The target is the archaeal form of uL24, a protein of the large ribosomal subunit. The site considered here combines a helical stretch near its N-terminus, rich in arginine and lysine, with a short helix, strand and loop from later in the chain. The binder is a 64-residue miniprotein of two helices joined by a loop.

Target sequence: MVTSSQPRKQRKYRYNAPLHIKSKFMTANLSEDLKKKYSKRSARVIVGDVVKIMRGDHAGTEGKVREVDVKREHVTVEGVSVAKADGKEEARPIHPSNLMITKLNLEDEKRVASLERK

Starting binder sequence: SELREARAEYMEYDRMLRNLRRELRDNPYLSRFMRRINRAMIRMLQVFLREVRREIAAIRRAMQ

All structures and binding outcomes described here are computed predictions, not measurements. Each mutant is compared with the parent sequence, meaning the best design up to that point.

## Mutant 1: M34D

Met34, in the binder's second helix, rests against the target's Lys22 and Phe25. With M34D, the design is predicted to bind worse. No reliable pose emerges, so new contacts cannot be assigned, but a short, charged side chain probably makes a poor cover for a phenyl ring and the hydrocarbon stem of a lysine. The parent sequence stands.

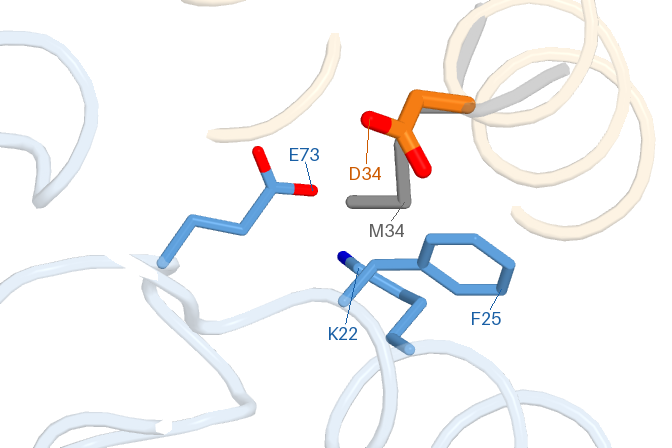
M34D laid onto the earlier pose, with the old side chain in gray, the new one in orange and target Lys22, Phe25 and Glu73 in blue. In every panel, a dashed line is a polar contact in that particular model; the discussion ignores those that don't recur across predictions.

## Mutant 2: N38G

One turn further along, the binder's Asn38 hydrogen-bonds to the target's Lys22. N38G gives a predicted loss and is set aside. The pose is again uncertain. Glycine has no side chain to offer Lys22 and tends to destabilize helices, and either effect could be responsible.

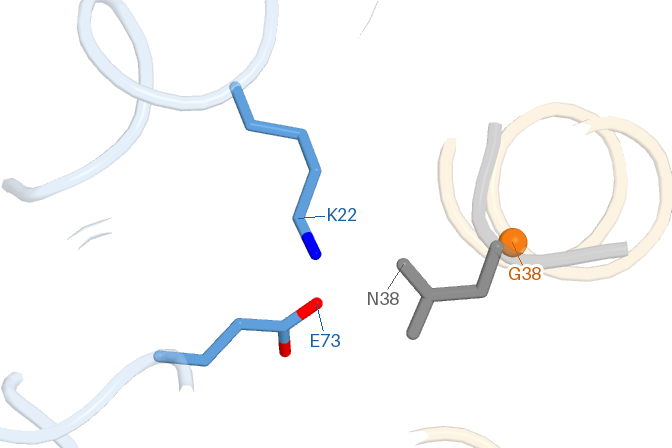
N38G laid onto the earlier pose, beside target Lys22 and Glu73.

## Mutant 3: Y29D and M34D

This mutant combines Y29D, at a binder loop residue lying against the target's Arg55, with M34D, at the methionine touching target Lys22 and Phe25. The modelled interface deteriorates, and neither swap is kept. There is no dependable pose to inspect, and since M34D is unfavorable alone, the effect of Y29D cannot be separated out.

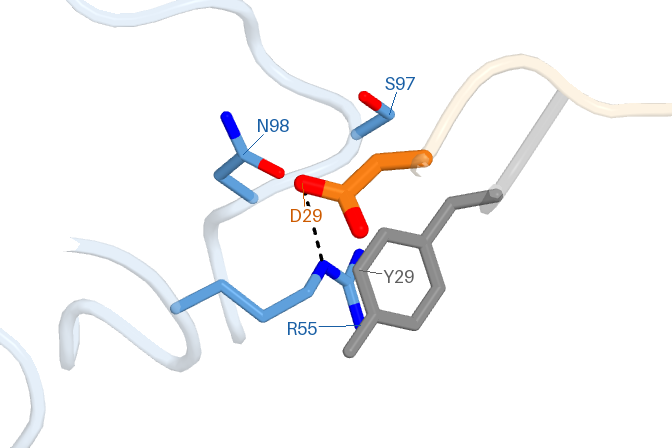
Y29D with target Arg55, Ser97 and Asn98.

## Mutant 4: M16W

Met16, in the binder's first helix, only grazes the target's Tyr15. M16W brings a predicted gain and enters the parent sequence. The tryptophan lies against target Tyr15, Leu19 and Lys71 and hydrogen-bonds to the Lys71 backbone, so its broad ring probably fills space that methionine leaves open. Elsewhere, binder Glu51 gains a salt bridge to target Arg14, while binder Asn27 leaves target His95.

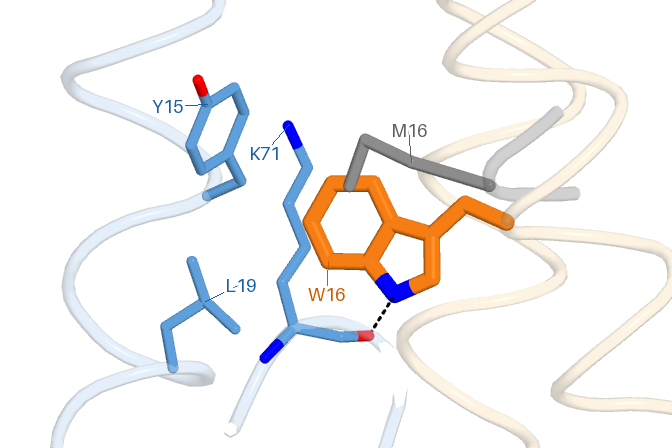
M16W with target Tyr15, Leu19 and Lys71.

## Mutant 5: W16H and M34F

W16H replaces the binder tryptophan that touches target Tyr15, Leu19 and Lys71, while M34F replaces the methionine on target Lys22 and Phe25. The modelled interface improves, and both swaps are carried forward.

The binder settles into a shifted pose. Its His16 contacts and hydrogen-bonds to target Tyr15, and its Phe34 nestles among target Lys22, Met26, Val70 and Glu73. Binder Glu23 now forms a salt bridge with target Arg72, and binder Asn27 hydrogen-bonds to that arginine's backbone. Binder Glu12 trades its salt bridge to target Lys71 for a hydrogen bond to Tyr15, and binder Arg15 no longer sits near the like-charged Arg72. The new arrangement seems to fit better, though this mutant cannot divide the credit between the swaps.

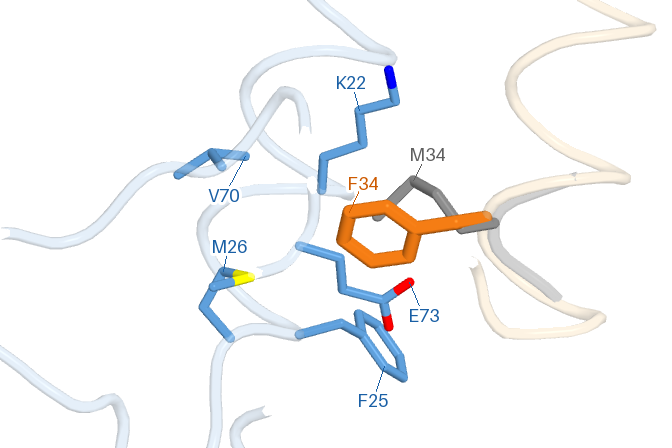
M34F with target Lys22, Phe25, Met26, Val70 and Glu73, the old binder laid onto the new pose.

## Mutant 6: Y29M

In the current pose, the binder's Tyr29 only brushes target Glu73, His74 and His95. The Y29M mutant is predicted to bind better and becomes the parent sequence. Methionine settles on the target's Pro93 and His95, suggesting that a flexible, nonpolar chain follows this loop more closely than a rigid phenol ring can.

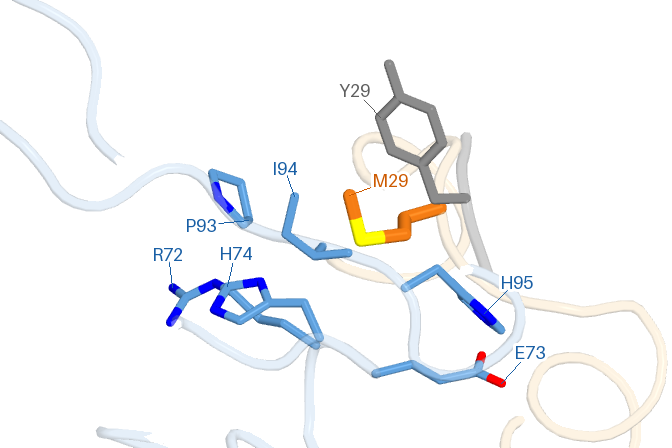
Y29M with target Arg72, Glu73, His74, Pro93, Ile94 and His95.

## Mutant 7: R32S

Arg32, at the start of the binder's second helix, has no lasting contact with the target. After R32S, predicted binding is essentially unchanged. Serine makes no steady contact either, as expected for a position outside the interface, and the swap is not adopted.

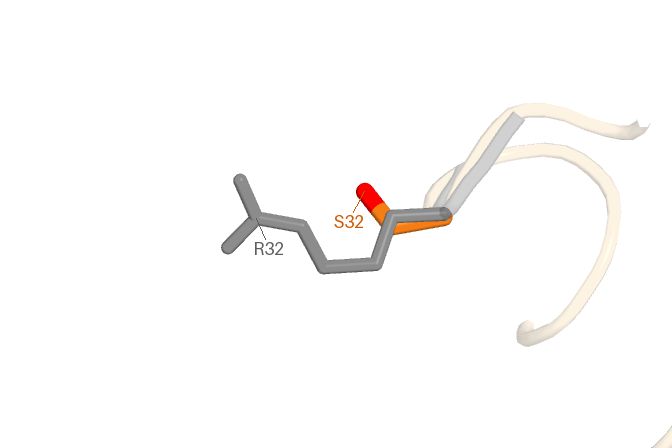
R32S, with no target residue close enough to be drawn.

## Mutant 8: A58E

Near the far end of that helix, the binder's Ala58 does not consistently reach the target. A58E leaves the modelled interface about as good as before. The glutamate touches target Val2, but this peripheral contact apparently adds little, and the parent sequence keeps alanine.

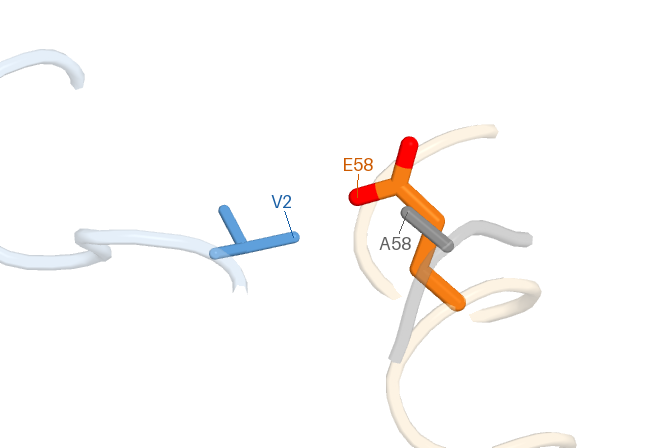
A58E with target Val2.

## Mutant 9: F48D

The binder's Phe48 lies across target Arg11, Arg14 and Tyr15. F48D yields neither a predicted gain nor a loss, and is not retained. Aspartate still touches Arg11 and forms a salt bridge with Arg14. Binder Met41 gains contact with target Tyr15, while binder Tyr13 loses its packing there and His16 its hydrogen bond. Charge pairing plausibly compensates for the lost aromatic surface.

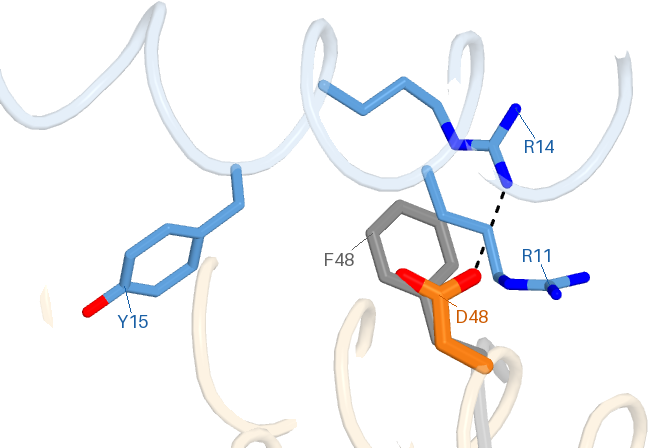
F48D with target Arg11, Arg14 and Tyr15.

## Mutant 10: F34M

F34M restores the original methionine where the binder's phenylalanine meets target Lys22, Met26, Val70 and Glu73. The predicted loss is large, so Phe34 stays. Methionine reaches only Lys22 and Glu73. Binder Glu23 and Asn27 release target Arg72, leaving Glu23 near the like-charged target Glu73, and binder Met29 loses target Pro93. This isolated swap supports a role for Phe34 in the earlier gain, probably because its ring seats the neighboring binder loop.

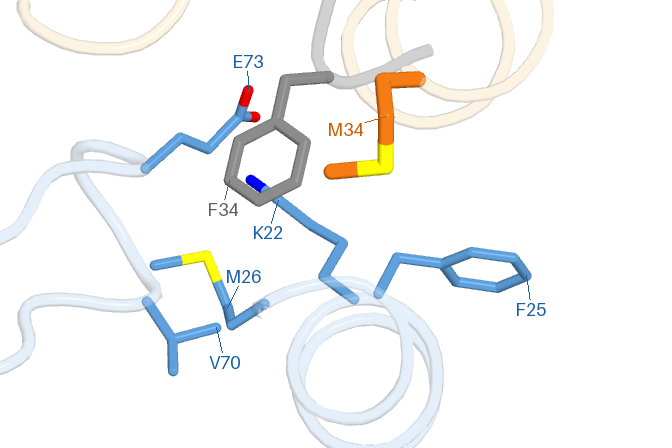
F34M with target Lys22, Phe25, Met26, Val70 and Glu73.

## Mutant 11: S31D

Ser31, in the binder's loop, hydrogen-bonds to the target's Glu73 through both side chain and backbone. With S31D, the modelled interface deteriorates sharply, and the swap is dropped. Aspartate holds no steady contact, and the binder's links to target Arg72 and Pro93 disappear. Replacing a hydroxyl donor with a carboxylate probably repels Glu73 and dislodges the loop.

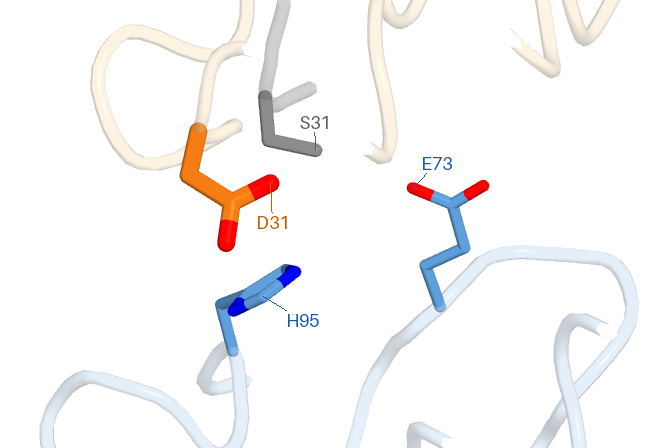
S31D with target Glu73 and His95.

## Mutant 12: V52I

Val52, in the binder's second helix, leans on the target's Arg11. V52I produces a predicted gain and joins the parent sequence. Isoleucine touches the same arginine, and binder Met41 picks up target Tyr15. The extra carbon may cover the arginine's stem more fully, although the contacts alone do not clearly explain the gain.

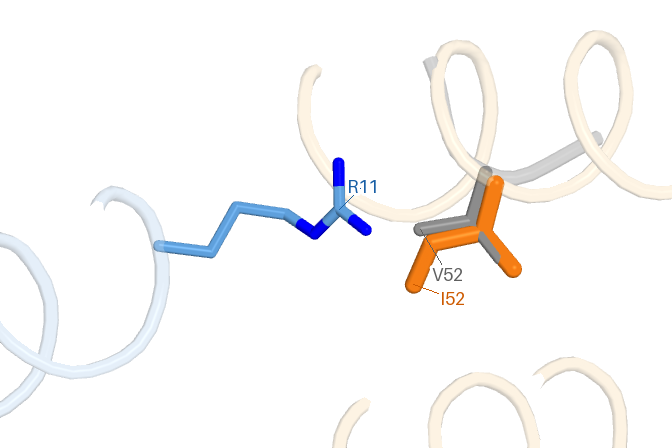
V52I with target Arg11.

## Mutant 13: E5N

Near the binder's N-terminus, Glu5 forms a salt bridge with the target's Arg8. The E5N mutant is predicted to bind about equally well, and the parent sequence stands. Asparagine hardly reaches Arg8, so the bridge seems dispensable, perhaps because binder Glu9 also pairs with that arginine.

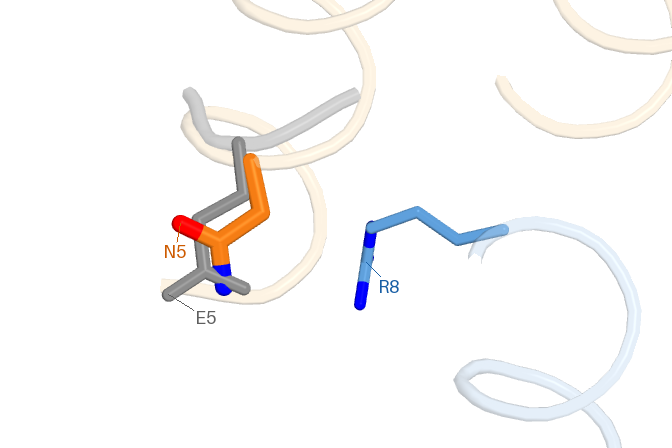
E5N with target Arg8.

## Mutant 14: N38Q and I52Q

N38Q lengthens the binder side chain that hydrogen-bonds to target Lys22, and I52Q replaces the one resting on target Arg11. Together they are predicted to bind far worse, and both are discarded. Gln38 keeps the bond to Lys22 and Gln52 hydrogen-bonds to Arg11, but binder Glu9 loses its salt bridge to Arg11 and its packing on target Arg8. A polar residue at 52 may disturb the arrangement around these arginines, though neither swap is tested alone.

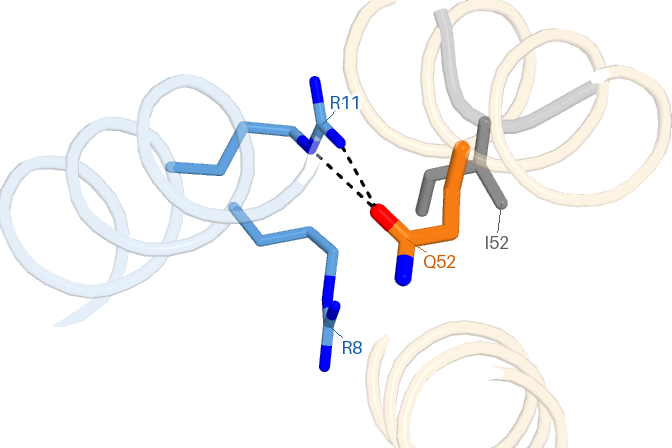
I52Q with target Arg8 and Arg11.

## Mutant 15: E9Q

Glu9, in the binder's first helix, lies against target Arg8 and forms salt bridges with both Arg8 and Arg11. E9Q causes a large predicted loss and is not kept. Glutamine still touches Arg8 and hydrogen-bonds to its backbone and to Arg11, while binder Met41 and Met44 lose target Tyr15 and Arg14, respectively. Because glutamine is nearly the same shape as glutamate, the missing charge is the likely cause.

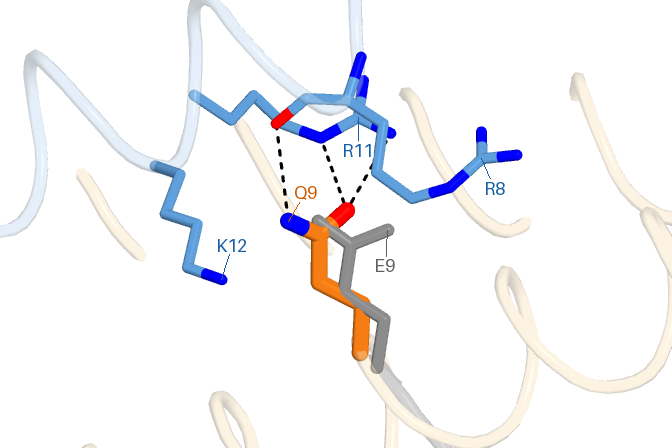
E9Q with target Arg8, Arg11 and Lys12.

## Mutant 16: F34K

F34K places lysine where the binder's phenylalanine sits among target Lys22, Met26, Val70 and Glu73. The modelled interface deteriorates greatly, and the parent sequence is retained. Lysine instead lies on target Phe25 and hydrogen-bonds to its backbone, while the binder's loop loses contacts with target Arg72, His74 and Pro93. New salt bridges from binder Glu12 to target Lys12 and Lys71 do not compensate. A flexible, charged chain seems unable to replace the ring in this largely nonpolar patch.

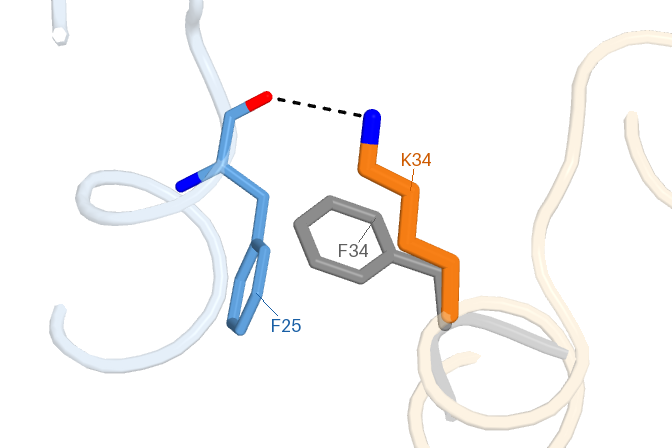
F34K with target Phe25, the old binder laid onto the new pose.

## What the target wants from a binder

The best design is mutant 12, which differs from the start by M16H, Y29M, M34F and V52I. It is predicted to bind far better than the starting design, and its interface is modelled with confidence.

Final binder sequence: SELREARAEYMEYDRHLRNLRRELRDNPMLSRFFRRINRAMIRMLQVFLREIRREIAAIRRAMQ

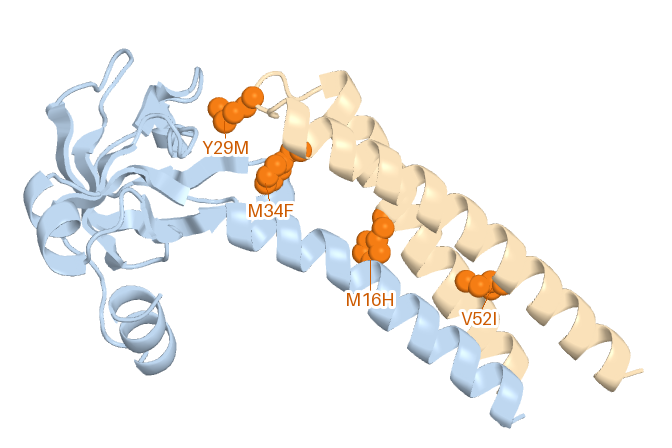
The final complex, with the target in pale blue, the binder in pale orange and side chains that differ from the start as orange spheres.

Around the binder's loop, the predictions favor phenylalanine at 34 against target Lys22, Met26, Val70 and Glu73, flexible methionine at 29 on target Pro93 and His95, and serine at 31 to hydrogen-bond with Glu73. Binder Glu23 and Asn27 engage target Arg72, and Asn38 bonds to target Lys22.

Along the target's basic helix, they favor a negative charge at binder position 9 for Arg8 and Arg11, isoleucine at 52 against Arg11, and a ring at 16 beside Tyr15. Binder Tyr13, Phe33, Ile37, Met41, Met44 and Leu45 add packing, and Glu51 and Glu55 pair with Arg11, though none of these is varied. Binder positions 5, 32, 48 and 58 tolerate the swaps tried.

The predictions argue against a charged residue or a return to methionine at 34, aspartate at 31, glycine at 38, loss of the charge at 9, and glutamines at 38 and 52 together.